# Side-chain substitutions in a minibinder against HypA

The target is HypA from Coprothermobacter, a hydrogenase maturation factor. The site considered here combines its N-terminus with a largely helical stretch in which hydrophobic side chains lie among glutamates.

Target sequence: MHEYYVAKHTIYQVKKELGEVHPSLVKKVGLEIGKMSGIIPEALEMYLGLIAPEEGLTNASFVITLAPVLFRCNDCNTLFEPSRELFWCPNCNSSNVTFVSGNELKIQYIDVQNESKEV

Starting 67-residue minibinder: GREAKLALIRRLIGIFSPKTQKRLRKIVNKQRRRHPGSDEKLIIIIAFLIDLGRHLNPEGLARVLAQ

Computed backbone of the complex, before any changes:
Amino acid sequence: MHEYYVAKHTIYQVKKELGEVHPSLVKKVGLEIGKMSGIIPEALEMYLGLIAPEEGLTNASFVITLAPVLFRCNDCNTLFEPSRELFWCPNCNSSNVTFVSGNELKIQYIDVQNESKEV
Amino acid sequence: GREAKLALIRRLIGIFSPKTQKRLRKIVNKQRRRHPGSDEKLIIIIAFLIDLGRHLNPEGLARVLAQ
Repeated sequence: MHEYYVAKHTIYQVKKELGEVHPSLVKKVGLEIGKMSGIIPEALEMYLGLIAPEEGLTNASFVITLAPVLFRCNDCNTLFEPSRELFWCPNCNSSNVTFVSGNELKIQYIDVQNESKEV
Repeated sequence: GREAKLALIRRLIGIFSPKTQKRLRKIVNKQRRRHPGSDEKLIIIIAFLIDLGRHLNPEGLARVLAQ
């Protein structure tokens, strides 16, 4: 996945969530990216720093965290993070497992700079 | 070495418009302050600039990389 287009899409989604709130009031945006996404956090941060001011997010900083890869065992319901070499349940050794999460980006929060929440 | 990576970063930044160069220097300097002395982060910065150059000035990128 190309971090440039990921950054553009992320900014579009942030602005969509803001509604009537002016983008210049955004102080911080929290992002969670899955370890399986292939996104390099530092590259995404640099693209966001380049693109966000052009889109009106002139005061925003971005905080990026990694989400683990999670699978569920269909035989014993254990939720686990697989080792990079082994894709079977660590509890019952079943290979009957289902991917749960860890390949997506999501916006966790948008902090708006406002001394009064009731403005 | 480290100095070669810094020289490459300066040459890569130079392929962009003057306005973009100014913004890139701010972005790169911010990354370097957060990770001082890390050669691994210089490699990430170089990869970022190459990827950006591939989109914005592929001819200029090719000239820098051929040297």

The binder engages the target through its second and third helices. Its I27, I45, F48 and L52 cover a hydrophobic patch around target M46, Y47 and L50, while its R23, R34 and K41 form salt bridges with target E54, E45 and E42, respectively.

Each round alters the working design, meaning the best variant so far, and is judged against it. All structures and binding effects are computational estimates, and only experiments could confirm them.

## Round 1: H55R

With H55R, in helix 3, computed binding goes up sharply. The histidine only grazes target Y5, whereas arginine lies against Y4 and Y5 and hydrogen-bonds to Y5 and the backbone of M1. Its longer reach and hydrogen-bond donors probably let it engage the target's N-terminus. H55R enters the working design.

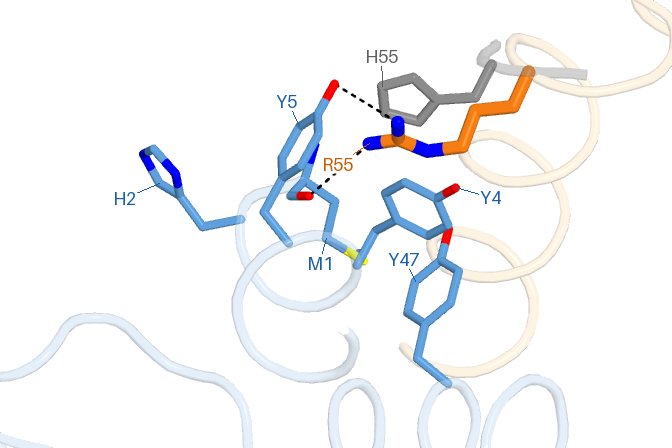
H55R beside target M1, Y4 and Y5, with the old side chain in gray, the new one in orange and target residues in blue. Throughout, dashed lines are the polar contacts of just the one model drawn; some don't hold up in repeat predictions, and the text doesn't count them.

## Round 2: Q31W and I44K

Together, Q31W in helix 2 and I44K in helix 3 are predicted to weaken binding greatly. Q31 normally hydrogen-bonds to target E45 and touches M46, while I44 rests against target I40 and E42. The variant cannot be placed reliably, so the effects of added bulk and added charge remain unresolved. Neither substitution is kept.

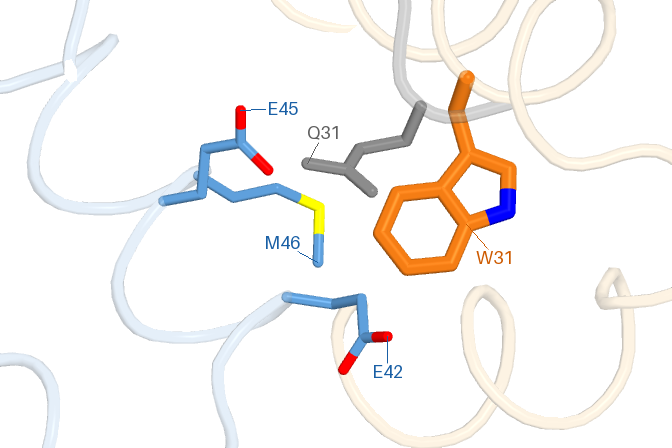
Q31W, overlaid on the earlier design's pose, near target E42, E45 and M46.

## Round 3: I27H

Computed binding drops steeply with I27H, which is discarded. This helix 2 isoleucine sits against target M46, G49 and L50. No dependable binding arrangement emerges for the histidine variant, but a polar ring plausibly suits that nonpolar surface poorly.

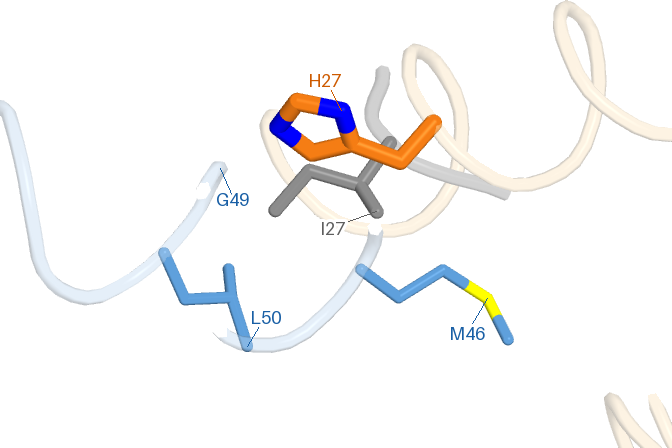
I27H with target M46, G49 and L50.

## Round 4: Q31S

Q31S is predicted to weaken binding substantially. Serine loses the hydrogen bond to target E45 and only brushes M46. Polarity alone therefore seems insufficient without the length to reach these residues, and glutamine stays.

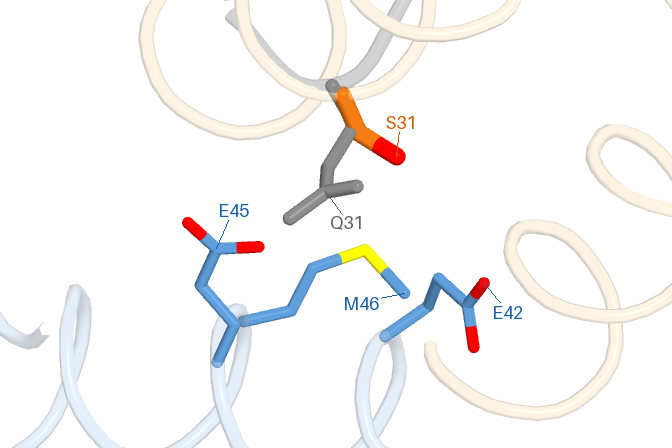
Q31S alongside target E42, E45 and M46.

## Round 5: F48S

F48S, in helix 3, sends computed binding far down. Phenylalanine lies against target M46 and Y47, within the hydrophobic patch. The serine variant's placement is uncertain, though the loss of a large nonpolar surface is a likely cause. The working design keeps F48.

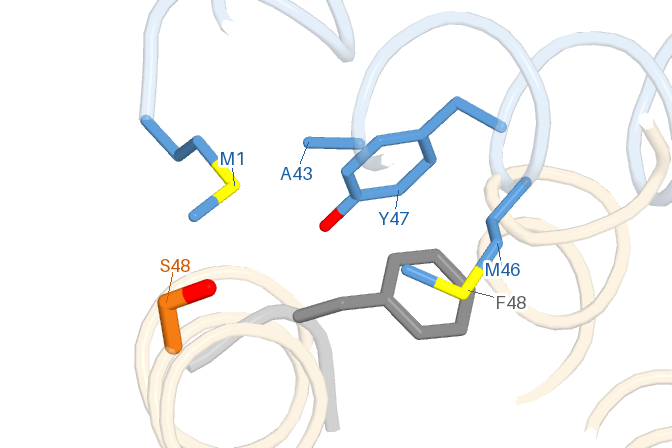
F48S, superimposed on the earlier design's pose, near target M46 and Y47.

## Round 6: R34K and F48M

The combination of R34K and F48M is predicted to weaken binding severely and is dropped. It alters both the helix 2 salt bridge to target E45 and the packing against M46 and Y47. Although the substitutions preserve positive charge and hydrophobicity, respectively, no trustworthy complex results, and neither can be blamed individually.

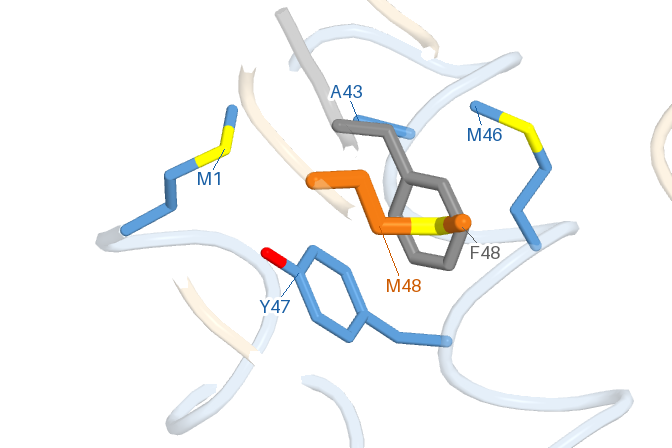
F48M among target M1, A43, M46 and Y47.

## Round 7: F48R

Computed binding goes down sharply with F48R, so phenylalanine remains. The variant's contacts cannot be assigned with confidence. Arginine is large, but it would presumably bring a charge to the spot where target M46 and Y47 meet a nonpolar ring.

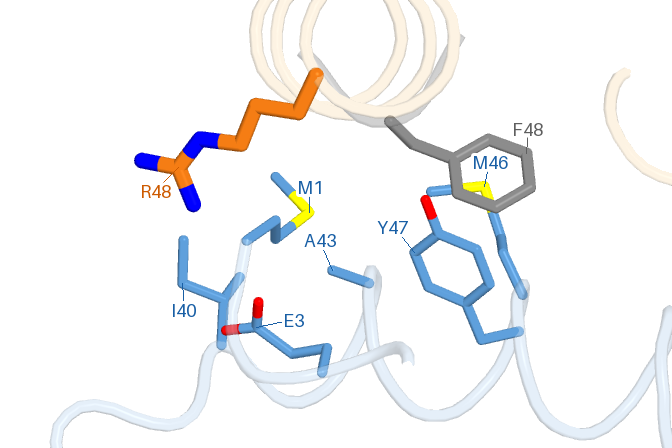
F48R, laid over the earlier design's pose, with target A43, M46 and Y47.

## Round 8: R23P

R23P, in helix 2, brings a large fall in computed binding and is rejected. Arginine pairs with target E54 and hydrogen-bonds to the L50 backbone, while proline makes no lasting contact. Binder L24 now touches target L50, evidently without compensating. Proline, which lacks a backbone amide hydrogen, may also disturb the helix.

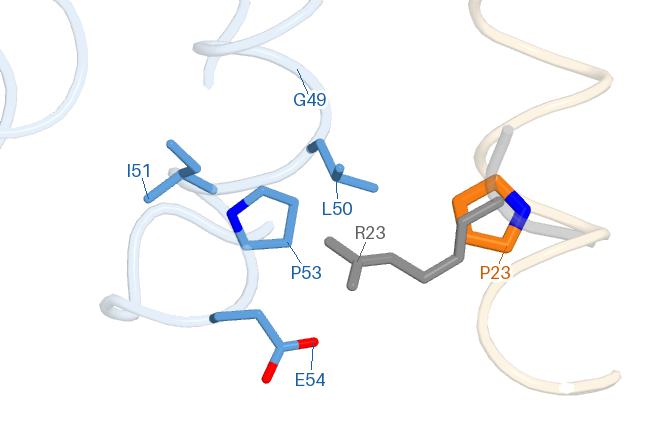
R23P near target G49, L50 and E54.

## Round 9: K26Q and L56R

Jointly, K26Q and L56R are predicted to strengthen binding. Position 26, in helix 2, makes no persistent target contact before or after. In helix 3, R56 forms a salt bridge with target E54, where leucine had no steady partner. That bridge is a plausible source of the gain, although neither substitution is tested alone.

Other contacts shift as well. Binder R23 gives up its own bridge to E54 and moves its hydrogen bond from the backbone of target L50 to that of G49. Binder K30 pairs with target E45, binder A47 meets target M1, and binder I44 leaves target E42. Both substitutions are carried forward.

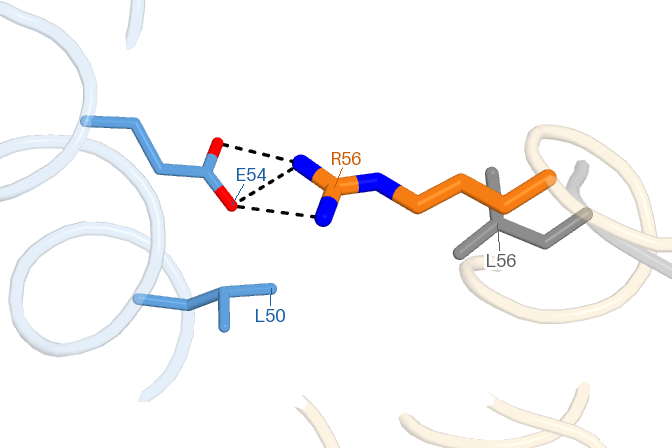
L56R with target L50 and E54.

## Round 10: R55L

With R55L, computed binding falls steeply. Arginine in the working design rests against target Y4 and hydrogen-bonds to Y5. Leucine's side chain cannot make that bond, which may explain why the variant finds no well-defined position. R55 is retained.

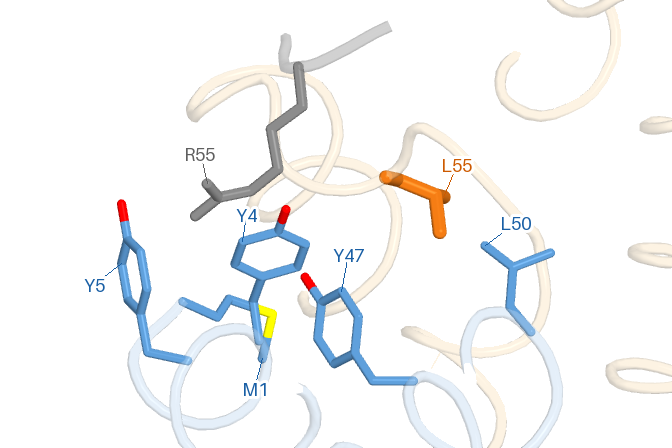
R55L, overlaid on the earlier design's pose, beside target M1, Y4 and Y5.

## Round 11: R55V

R55V is also predicted to weaken binding greatly and is set aside. The modelled complex is unreliable, but a short, nonpolar valine would be expected to reach target Y4 poorly and to forfeit the hydrogen bond to Y5.

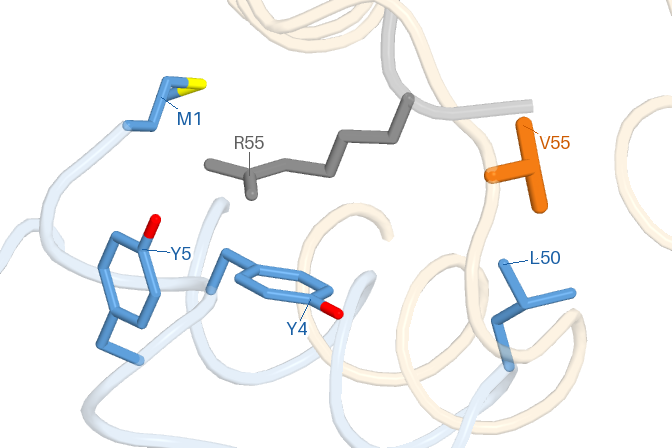
R55V, placed on the earlier design's pose, near target Y4 and Y5.

## Round 12: F48N

Computed binding goes far down with F48N, and the working design is unchanged. No convincing bound geometry is obtained. Like serine, asparagine is probably too small and polar to replace the ring against target M46 and Y47.

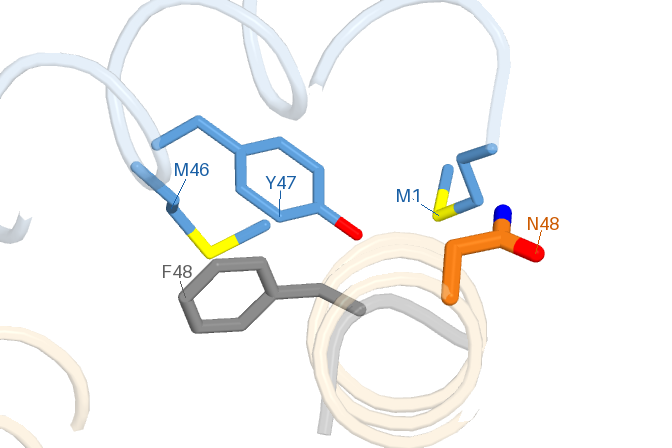
F48N, superimposed on the earlier design's pose, with target M1, M46 and Y47.

## Round 13: F48L

F48L is predicted to weaken binding, though less drastically. Leucine preserves contact with target M46 and Y47. Elsewhere, binder R23 and L24 meet target L50 and binder L52 meets target Y4, while binder I44 loses target I40. An aliphatic side chain can apparently hold the interface together, but the broader aromatic ring may fill the space better. F48 stays.

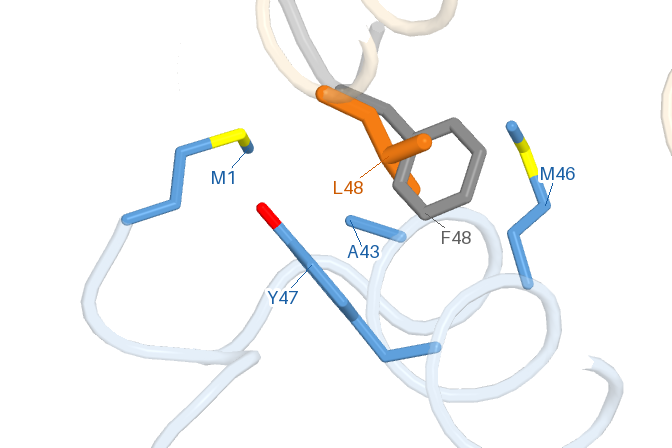
F48L beside target A43, M46 and Y47.

## Round 14: R34I and F48L

When R34I accompanies F48L, computed binding goes down sharply, and the pair is discarded. Isoleucine cannot form the salt bridge to target E45, and the binder no longer has a credible placement. Because F48L alone is less damaging, R34 appears to contribute, at least when position 48 is leucine.

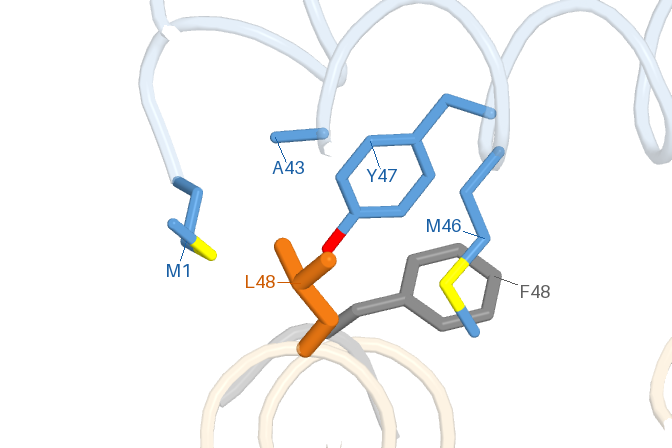
F48L in the paired variant, with target M1, A43, M46 and Y47.

## Round 15: R55D

R55D causes a large loss of computed binding and is not adopted. The bound arrangement is uncertain. Aspartate is short and cannot donate a side-chain hydrogen bond, so it probably cannot reproduce arginine's contacts with target Y4 and Y5.

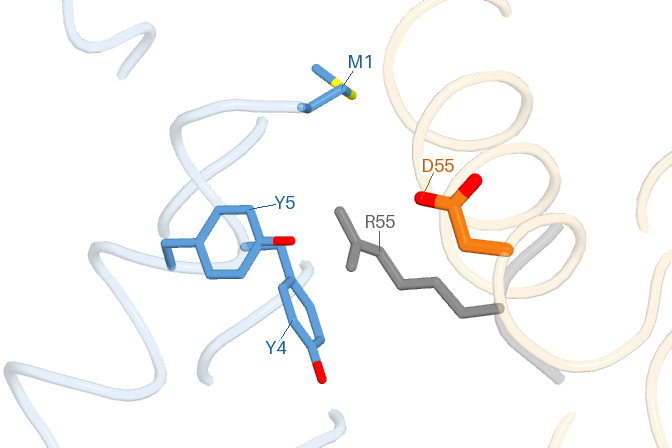
R55D, laid over the earlier design's pose, near target M1, Y4 and Y5.

## Round 16: K41I

Computed binding goes up with K41I, in helix 3. Isoleucine gives up lysine's salt bridge with target E42 but still lies against that residue. Binder H35, in a loop, now touches and hydrogen-bonds to E42, and binder L24 meets target L50. These gains may outweigh the lost charge pair, since salt bridges open to water often contribute little. K41I joins the working design.

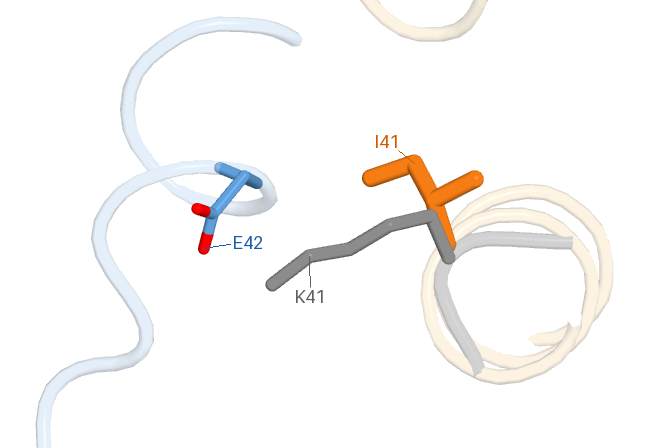
K41I next to target E42.

## Round 17: I44W and R56H

Introduced together, I44W and R56H are predicted to weaken binding greatly. Tryptophan keeps isoleucine's contact with target I40 but exchanges A43 for M1, and histidine loses the salt bridge to target E54. Binder L24 also parts from target L50, while target E42 loses its packing with binder Q31 and its hydrogen bond with binder H35. Either substitution could be responsible, and neither is kept.

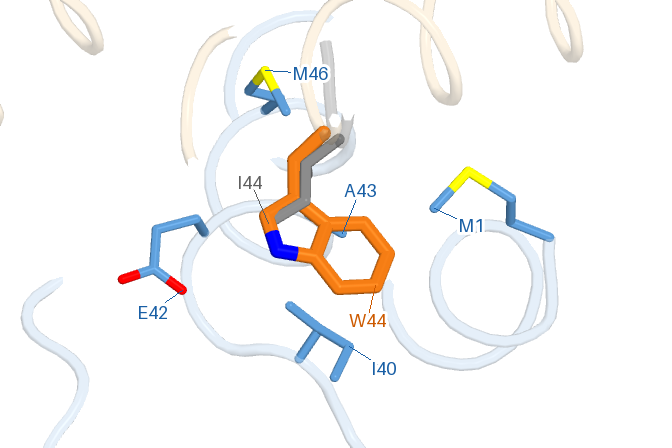
I44W among target M1, I40, E42 and A43.

## The design with K26Q, K41I, H55R and L56R

The best design overall is that of round 16, with computed binding far above that of the starting sequence.

Final sequence: GREAKLALIRRLIGIFSPKTQKRLRQIVNKQRRRHPGSDEILIIIIAFLIDLGRRRNPEGLARVLAQ

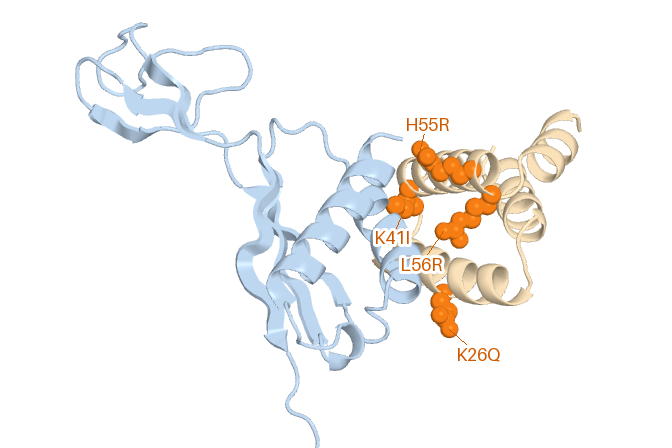
The final complex, with the target in pale blue, the binder in pale orange and the K26Q, K41I, H55R and L56R side chains as orange spheres.

## What HypA wants from a binder

The predictions favor a hydrophobic core over target M46, Y47 and L50, supplied by binder L24, I27, I45, F48 and L52. Of these, only positions 27 and 48 are varied: isoleucine is preferred to histidine at 27, and phenylalanine to every alternative tried at 48.

Around the core, they favor long polar side chains: arginine at 55 for target Y4 and Y5, and glutamine at 31 for target E45 and M46. Arginines at 34 and 56, facing target E45 and E54, also appear useful, although that evidence comes from paired substitutions. Not every glutamate needs a countercharge, since isoleucine outperforms lysine at 41, beside target E42.

The computed results argue against polar or charged residues at 27 and 48, serine at 31, proline at 23, and shorter, nonpolar or acidic replacements at 55. Isoleucine remains the prudent choice at 44, where lysine and tryptophan appear only in unfavorable pairs.